Designing an antibody Fv against a DUF1360 domain-containing protein

How can a binder grip a largely helical surface where lysine, arginine and acidic side chains lie among aromatic and methionine ones? Covering nonpolar atoms pays, but buried charges need partners. This is the problem posed by a DUF1360 domain-containing protein from the Bacteroidota/Chlorobiota group. Nothing here was measured: all structures and effects are predictions.

Target: MEDIVKYLVILIAVWRITHLISSEDGPFYLIFKIRKMFGENIFGKLMDCFYCLSIWTGLAGAILTGSGRIEIILLCLYYSGAAIIIEKITNKEFK

Starting Fv: VH: QVQLVESGGGVVQPGRSLRLSCAASGFTFSDYFMHWVRQAPGKGLEWVALIGQDGSQKYYSDSVKGRFTISRDNSKNTLYLQLKSLRPDDTAVYYCVGQNLFTGVTAFEHWGQGTLVTVSS VL: DIQMTQSPSSLSASIGDRVTITCRASRHIRGMFNWYQHKPGRAPKLLIYEASRLYAGVPSRFSGSGSGTDFTFTISSLQPEDFATYYCQQDTPYGSAFGGGTKVDIK

The two are predicted to dock like this:
């Protein structure tokens, strides 16, 4: 029961952070400025890709909630998949 | 006192090359993203290119990509634009523009007076 | 590729009139929206940045608003020195685009 609430909180947080970095300018245009500083490098391209970024944010969530390598891999895919579903539901421009 | 002074404009034939320079003073040049913006006679402003603070990031408009090269020398406080394979529709006043994302004014704040490039046969 | 649709392309107005200029970006992307004044023989001058913030030294009769893809620039009471061409701009991490401009003539 407590684990279900923890997974739900982290799942939504993974989506929220992924959306902030990939789709928003951020408070005081901070995300815009960070993206502009990266230009065409690998980090800039990562910030432009919701799918790619969701794997990394999902991994962070999995490390916070899982134990053991197999569980962390599965939770990473779980959080990434959930973030993608939430984004498709909430963002009609998302492809 | 901020100054941006463009030079190197002139009359050239189609297919030739030209190099524009922009001398900067009155601010820390290496803190600024630098841009070129042009205006053809009777037309509006057109963004041309940008270069990042250390010169590693470069973006070009589609109209000049592959023909123009933006560069900078932070030791000389100078921005450059190399124009190759010039066409008559490249005829414009070229403005040097400075932008600092971290000073509170995040837009194209500092503009030079421009240098005229005329491409005619 | 960033495309800006600015309207009207020109207008004539009397001193004291309220003038409104609109711009539409071709798509909603991450970016800052700015407004510039350009007078013949001079460099362009920043008026409004971050959609609605007034640049230092710019009179309070100038204002900007909007979000997403639709942005509006307003001169509340047109003055003789406001005779100029006005440009909107969307600045993005990948480059920038200007609107086509609006020439404001005073009747």
């Amino acid at each position: 029961m407590e684990d279900i609430v923890k997974y739900l909180v982290i799942l939504i947080a993974v989506w929220r952070i992924t959306h902030l970095i990939s789709s928003e300018d951020g408070p005081f245009y901070l995300i815009f400025k960070i993206r502009k500083m990266f230009g065409e490098n690998i980090f800039g391209k990562l910030m432009d890709c919701f799918y790619c970024l969701s794997i990394w944010t999902g991994l962070a969530g999995a490390i916070l909630t899982g134990s053991g390598r197999i569980e962390i891999i599965l939770l990473c895919l779980y959080y990434s998949g959930a973030a993608i579903i939430i984004e498709k539901i909430t963002n009609k421009e998302f492809k | 006192q901020v100054q941006l002074v463009e030079s190197g404009g002139g009359v050239v034939q189609p297919g030739r090359s030209l190099r524009l320079s922009c001398a900067a003073s009155g601010f820390t040049f290496s803190d600024y993203f630098m841009h070129w913006v042009r205006q053809a006679p009777g037309k509006g402003l057109e963004w041309v290119a940008l270069i990042g603070q250390d010169g590693s990031q470069k973006y070009y408009s589609d109209s000049v990509k592959g023909r123009f090269t933006i560069s900078r020398d932070n030791s000389k406080n100078t921005l450059y634009l190399q124009l190759k394979s010039l066409r008559p529709d490249d005829t414009a006043v070229y403005y040097c523009v400075g932008q600092n994302l971290f000073t509170g004014v995040t837009a194209f704040e500092h503009w030079g007076q421009g240098t005229l490039v005329t491409v005619s046969s | 590729d960033i495309q800006m649709t600015q309207s009207p392309s020109s207008l004539s107005a009397s001193i004291g009139d309220r003038v409104t200029i609109t711009c539409r970006a071709s798509r909603h992307i991450r970016g800052m929206f700015n407004w510039y004044q350009h007078k013949p023989g001079r460099a362009p001058k920043l008026l409004i940045y971050e959609a609605s913030r007034l640049y230092a030294g710019v009179p309070s009769r100038f204002s900007g608003s909007g979000s997403g893809t639709d942005f509006t620039f307003t001169i509340s009471s047109l003055q003789p020195e406001d005779f100029a061409t006005y440009y909107c701009q969307q600045d993005t991490p990948y480059g920038s685009a200007f609107g086509g401009g609006t020439k404001v003539d005073i009747k």

Binder residues are marked HC (heavy chain) or LC (light chain) and numbered sequentially along each chain; unmarked residues are the target's. Each variant is made from, and compared with, the baseline, the best design so far.

What happens with HC H35S and LC Y94H?

Result: Computed binding goes down, and the starting design remains the baseline. In CDR-L3, histidine keeps the tyrosine's hydrogen bond to Asp48 but loses its packing against Arg35 and Asp48. HC Ser35 gives up a faint contact with Lys36. Either smaller side chain could be responsible.

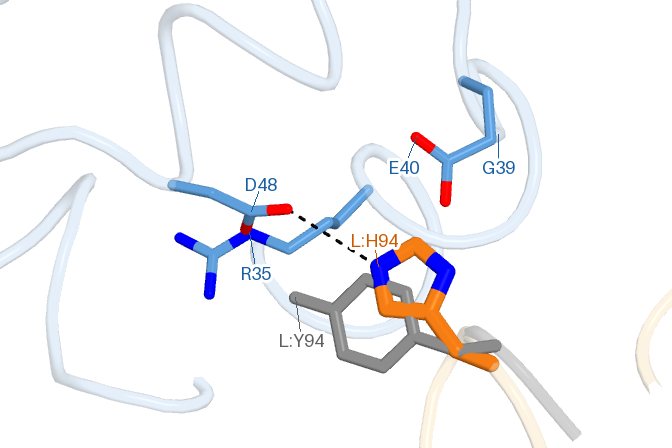
LC Y94H near Arg35 and Asp48, with the old side chain gray, the new one orange and target residues blue. Only one of the repeated predictions is pictured each time, with dashes for its possible hydrogen bonds; some don't hold up in repeat predictions, and the text doesn't count them.

How does LC E50G/P93W fare?

Result: It is predicted to strengthen binding and becomes the baseline. Tryptophan in CDR-L3 keeps the proline's packing on Arg35 and Lys36, leaves Phe32, and reaches Gly39 and Glu40. Its broad ring may outweigh the losses: LC Gly50 only grazes Tyr29, where glutamate packed, and LC Tyr94 no longer hydrogen-bonds to Asp48. Neither edit is tested alone.

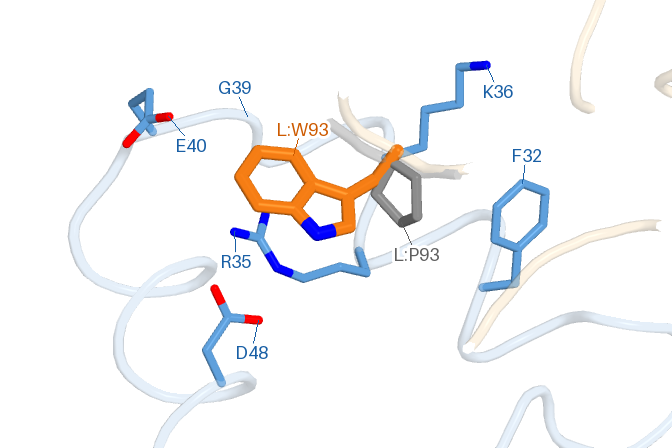
LC P93W beside Arg35, Lys36, Gly39 and Glu40.

What follows from HC Q57V/F102D?

Result: The pair is predicted to impair binding. In CDR-H2, valine still meets Gly39 but cannot make the glutamine's hydrogen bond to the Lys36 backbone. In CDR-H3, aspartate replaces a ring packed on Lys33 and Met37 with a charge that scarcely reaches Met37. New hydrogen bonds to Lys33 elsewhere apparently do not compensate.

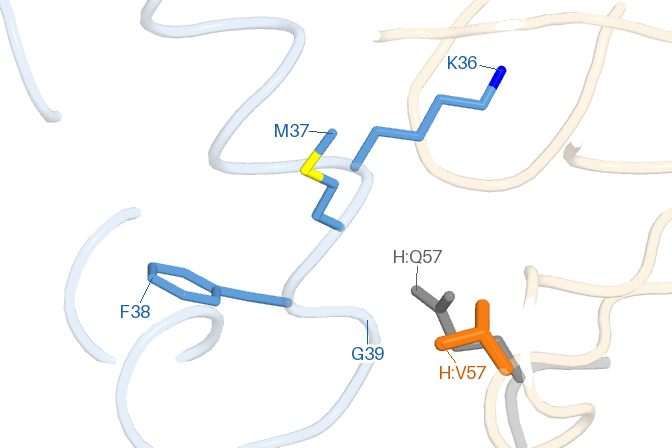
HC Q57V near Lys36, Met37 and Gly39.

Consider HC Q99T with LC R30K/G31N/M32Y: what is the effect?

Result: Computed binding drops sharply, and the Fv has no reliable placement. In the baseline, HC Gln99 hydrogen-bonds to Lys36. In CDR-L1, LC Arg30 bonds to the backbone of Ile21, Ser22 and Glu24, the LC Gly31 backbone bonds to Asp25, and LC Met32 lies against Tyr29 and Phe32. The costliest edit cannot be identified.

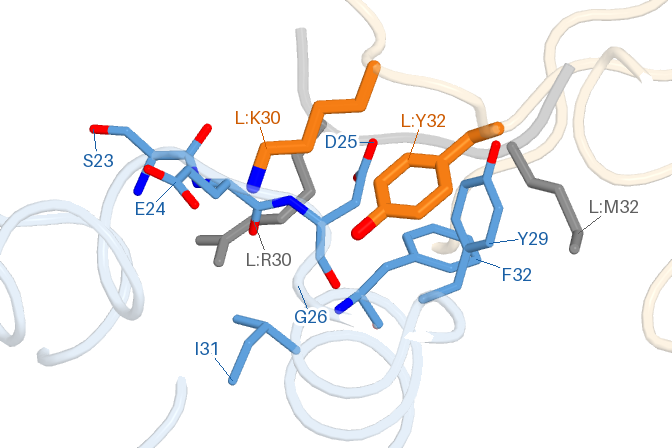
LC R30K/M32Y overlaid on the baseline pose, near Glu24, Asp25, Tyr29 and Phe32.

What about HC F33N with LC G31R?

Result: These edits are predicted to weaken binding greatly, leaving no trustworthy pose. HC Phe33, in CDR-H1, offers a flat nonpolar face to Lys36 that asparagine cannot supply. Arginine might seem a match for Asp25, but its bulk could disturb the backbone hydrogen bond that glycine makes there.

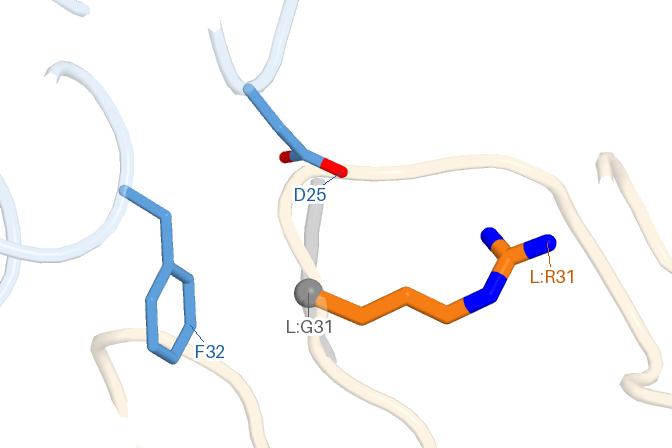
LC G31R with Asp25 and Phe32.

Where do HC G104I and LC A51T lead?

Result: They are predicted to stabilize the complex, and both are carried forward. HC Ile104 brushes Lys33, where glycine had no stable contact, while LC Thr51 stays as marginal to Tyr29 as alanine was. Nearby, the HC Thr103 backbone and HC Thr106 gain hydrogen bonds to Lys33, so CDR-H3 may settle more favorably. Similar bonds appeared with HC Q57V/F102D, however, so they do not guarantee a gain.

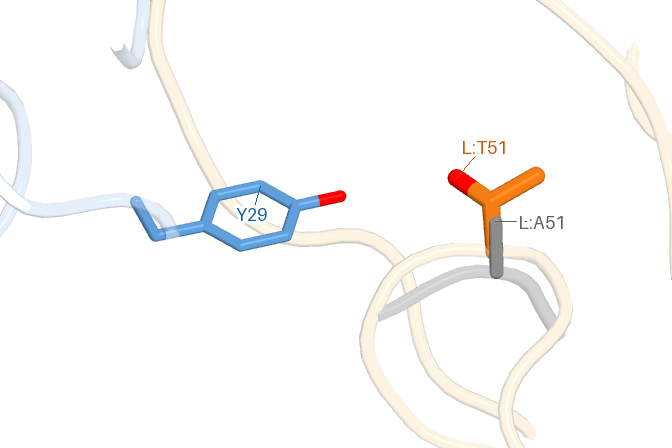
LC A51T beside Tyr29.

How does the complex respond to HC L101M and LC G31K?

Result: Computed binding falls. Methionine in CDR-H3 spreads across Lys33, Lys36 and Met37, but the leucine's backbone hydrogen bond to Lys33 disappears. LC Lys31 loses the glycine's bond to Asp25 and forms no salt bridge in exchange. Wider packing seems a poor trade for these backbone bonds.

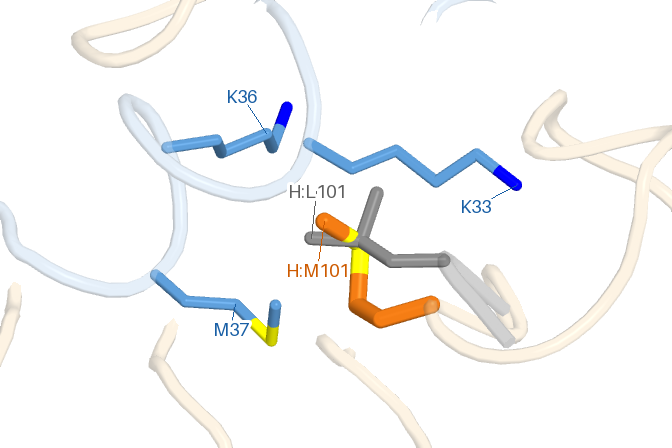
HC L101M among Lys33, Lys36 and Met37.

What does HC Y59F/F102T do?

Result: Predicted binding is about unchanged, so the baseline stays. Phenylalanine in CDR-H2 still packs on Glu40 but lacks the hydroxyl that bonded to it. Threonine retains only a trace of the contact HC Phe102 made with Met37. Neither lost interaction appears essential, perhaps because water readily satisfies an exposed glutamate.

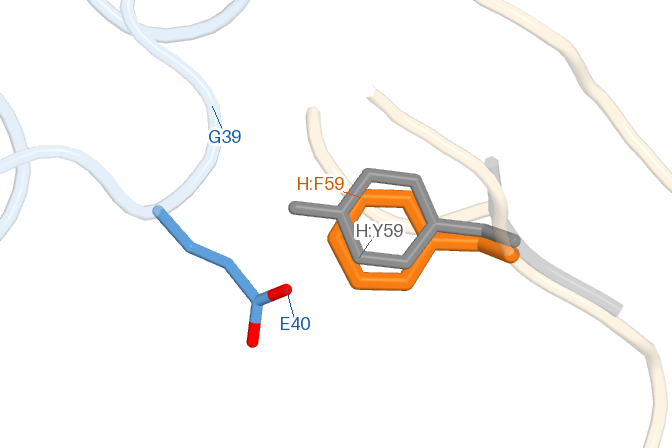
HC Y59F near Gly39 and Glu40.

And HC F33S with LC T92R?

Result: This variant is predicted to destabilize the complex severely. Serine loses the ring's packing on Lys36 and Met37, and CDR-H2 loses its hydrogen bonds to Lys36 and Glu40. LC Arg92 keeps the threonine's backbone bond to Lys36. The missing ring is the likelier cause, although added positive charge near that lysine may contribute.

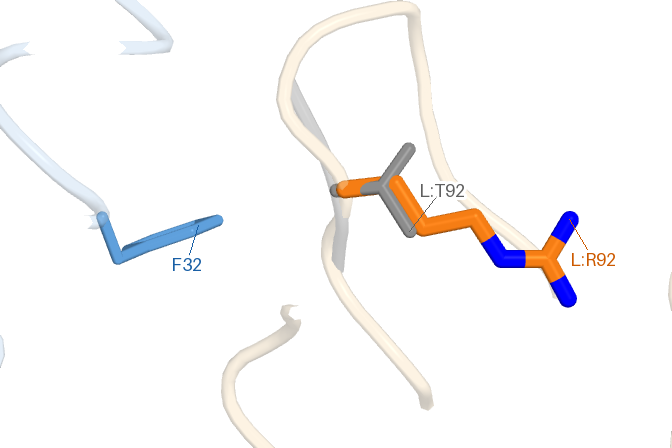
LC T92R next to Phe32.

What comes of HC T106W and LC R30D?

Result: Computed binding plunges, with no dependable pose. Tryptophan replaces a small threonine that hydrogen-bonds to Lys33 and packs against it. Aspartate removes the positive charge near Arg35, but it cannot donate the arginine's hydrogen bonds to the target backbone, and it would probably repel Glu24 and Asp25.

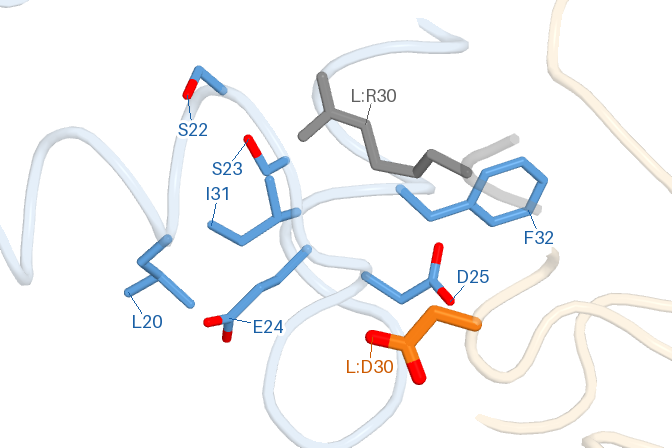
LC R30D overlaid on the baseline pose, near Ser22, Glu24 and Asp25.

How do HC L101V/T106S and LC R30K/D91Q compare with the baseline?

Result: They are predicted to impair binding heavily, and the pose is again unresolved. Each edit looks conservative, yet both heavy-chain side chains shrink beside Lys33 and Lys36, and glutamine cannot form the salt bridge from LC Asp91 to Lys36. Lysine keeps the charge of LC Arg30 but lacks its broad, hydrogen-donating guanidinium group. Any of these could matter.

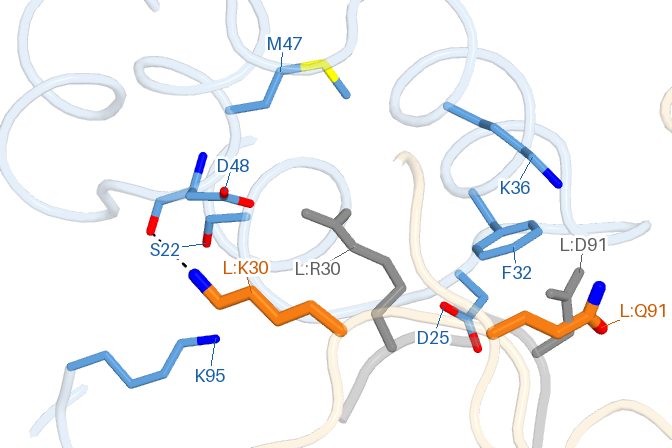
LC R30K/D91Q with Ser22, Asp25, Phe32 and Lys36.

What is the effect of HC Q53L/Y59A/T103S with LC T92A?

Result: Computed binding goes up, giving a new baseline. In CDR-H2, leucine packs on Met37, which glutamine hardly reached, and this nonpolar pairing plausibly helps. HC Ser103 and LC Ala92 preserve the bonds to Lys33 and Lys36, since these come from the binder's backbone. HC Ala59 abandons Glu40, again suggesting that this contact is dispensable. Credit belongs to the set.

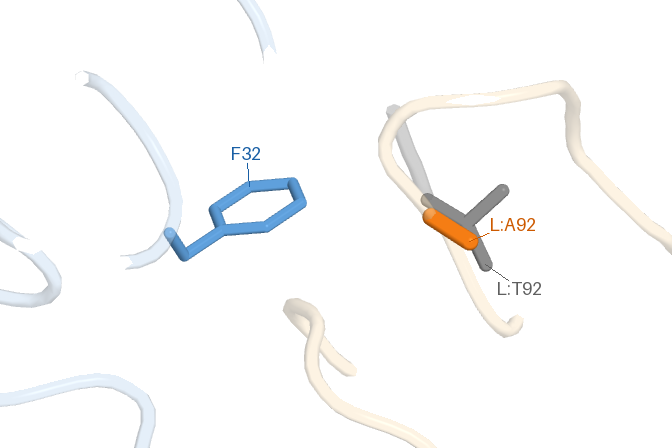
LC T92A next to Phe32.

What happens with HC F102L/F108L?

Result: Computed binding holds roughly level, and the edits are not kept. HC Leu102 packs on Met37, which phenylalanine only skims in this baseline, while HC position 108 has no lasting target contact either way. Elsewhere, LC Asp91 gains packing on Phe32 and LC Gly50 loses a backbone bond to Tyr29. These changes may cancel.

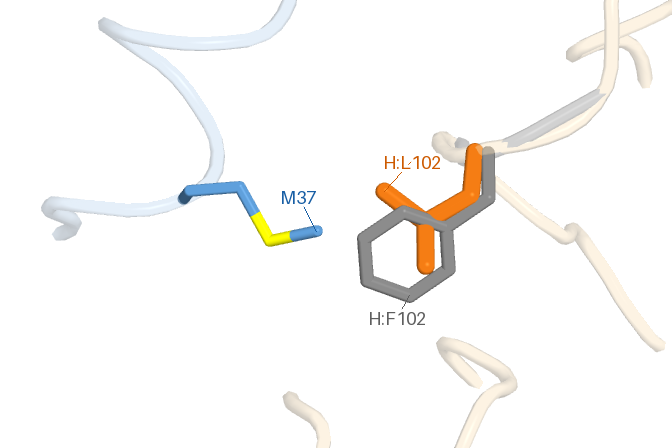
HC F102L beside Met37.

How does HC Q57L/F102V fare?

Result: It is predicted to weaken binding substantially. Leucine, like valine earlier, keeps Gly39 but forfeits the glutamine's hydrogen bond to the Lys36 backbone. HC Val102 makes only light contacts, and LC Arg30 trades its Ser22 bond for a salt bridge with Asp48. Because threonine and leucine are tolerated at HC position 102, losing HC Gln57 is the stronger suspect.

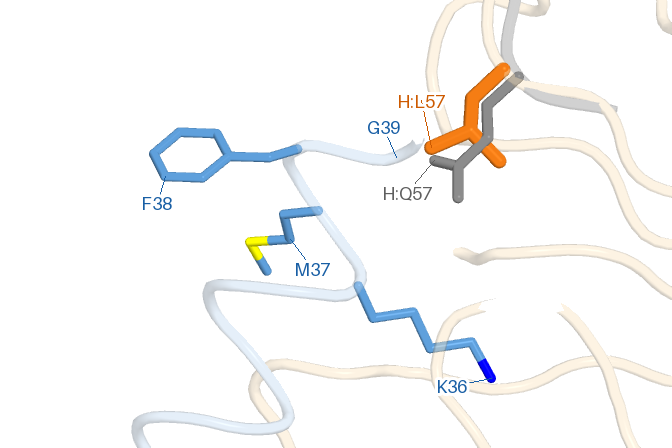
HC Q57L near Lys36, Met37 and Gly39.

What follows from HC H35Y with LC M32K/G50T/W93K?

Result: Computed binding goes down steeply despite new polar contacts. HC Tyr35 hydrogen-bonds to Lys36, and LC Lys93 forms a salt bridge with Asp48 while losing the tryptophan's packing on Glu40. But LC Lys32 puts a charge against Tyr29 and Phe32, where methionine lay. LC Thr50 swaps a backbone bond to Tyr29 for packing, and LC Arg30 loses its bonds to Ile21 and Glu24. Charge burial and a disturbed CDR-L1 may outweigh the gains.

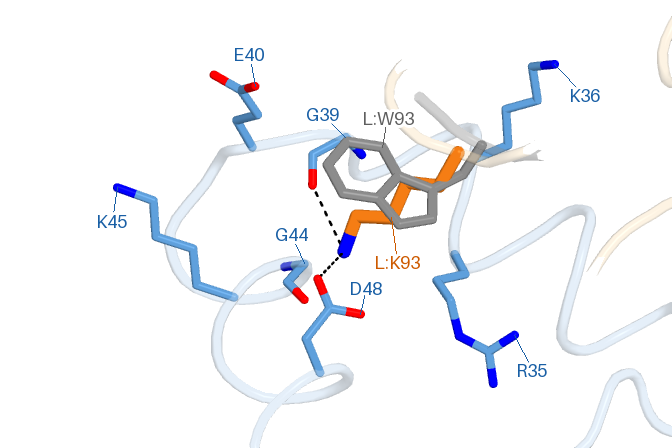
LC W93K near Arg35, Lys36, Gly39 and Asp48.

What about HC F33A/S103Q?

Result: The pair is predicted to destabilize the complex strongly, and no credible pose emerges. Alanine removes the ring that covers Lys36 and Met37, while glutamine adds bulk where the serine backbone bonds to Lys33. Every replacement of HC Phe33 accompanies a large loss, which implicates the ring, though always alongside another edit.

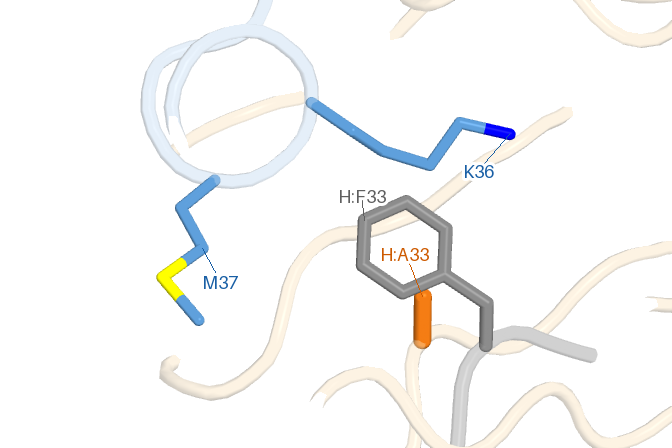
HC F33A with Lys36 and Met37.

The best design overall carries HC Q53L/Y59A/T103S/G104I and LC E50G/A51T/T92A/P93W. It is predicted to bind far better than the starting design, with moderate confidence in the modelled interface.

Final Fv: VH: QVQLVESGGGVVQPGRSLRLSCAASGFTFSDYFMHWVRQAPGKGLEWVALIGLDGSQKAYSDSVKGRFTISRDNSKNTLYLQLKSLRPDDTAVYYCVGQNLFSIVTAFEHWGQGTLVTVSS VL: DIQMTQSPSSLSASIGDRVTITCRASRHIRGMFNWYQHKPGRAPKLLIYGTSRLYAGVPSRFSGSGSGTDFTFTISSLQPEDFATYYCQQDAWYGSAFGGGTKVDIK

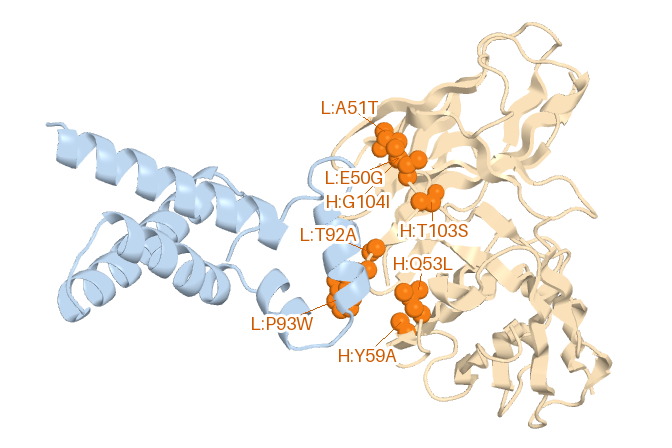
The whole final complex, with the target pale blue, the binder pale orange and side chains that differ from the start as orange spheres.

The predictions favor a binder that surrounds Lys36: an aromatic ring at HC Phe33, an acid at LC Asp91, and hydrogen-bonding amides at HC Gln57 and HC Gln99. They favor nonpolar cover from HC Leu53 and HC Leu101 over Met37, LC Met32 over Tyr29 and Phe32, and LC Trp93 from Arg35 to Glu40. Lys33 is held by the CDR-H3 backbone and the small hydroxyl side chain of HC Thr106, while the stretch from Ile21 to Asp25 suits LC Arg30 followed by LC Gly31. HC positions 59 and 102 are more forgiving.

Since edits always come in groups, these assignments are inferences. The predictions argue against shrinking HC Phe33, making HC Gln57 nonpolar, replacing LC Arg30 or LC Gly31, and placing charge against the target's aromatic rings.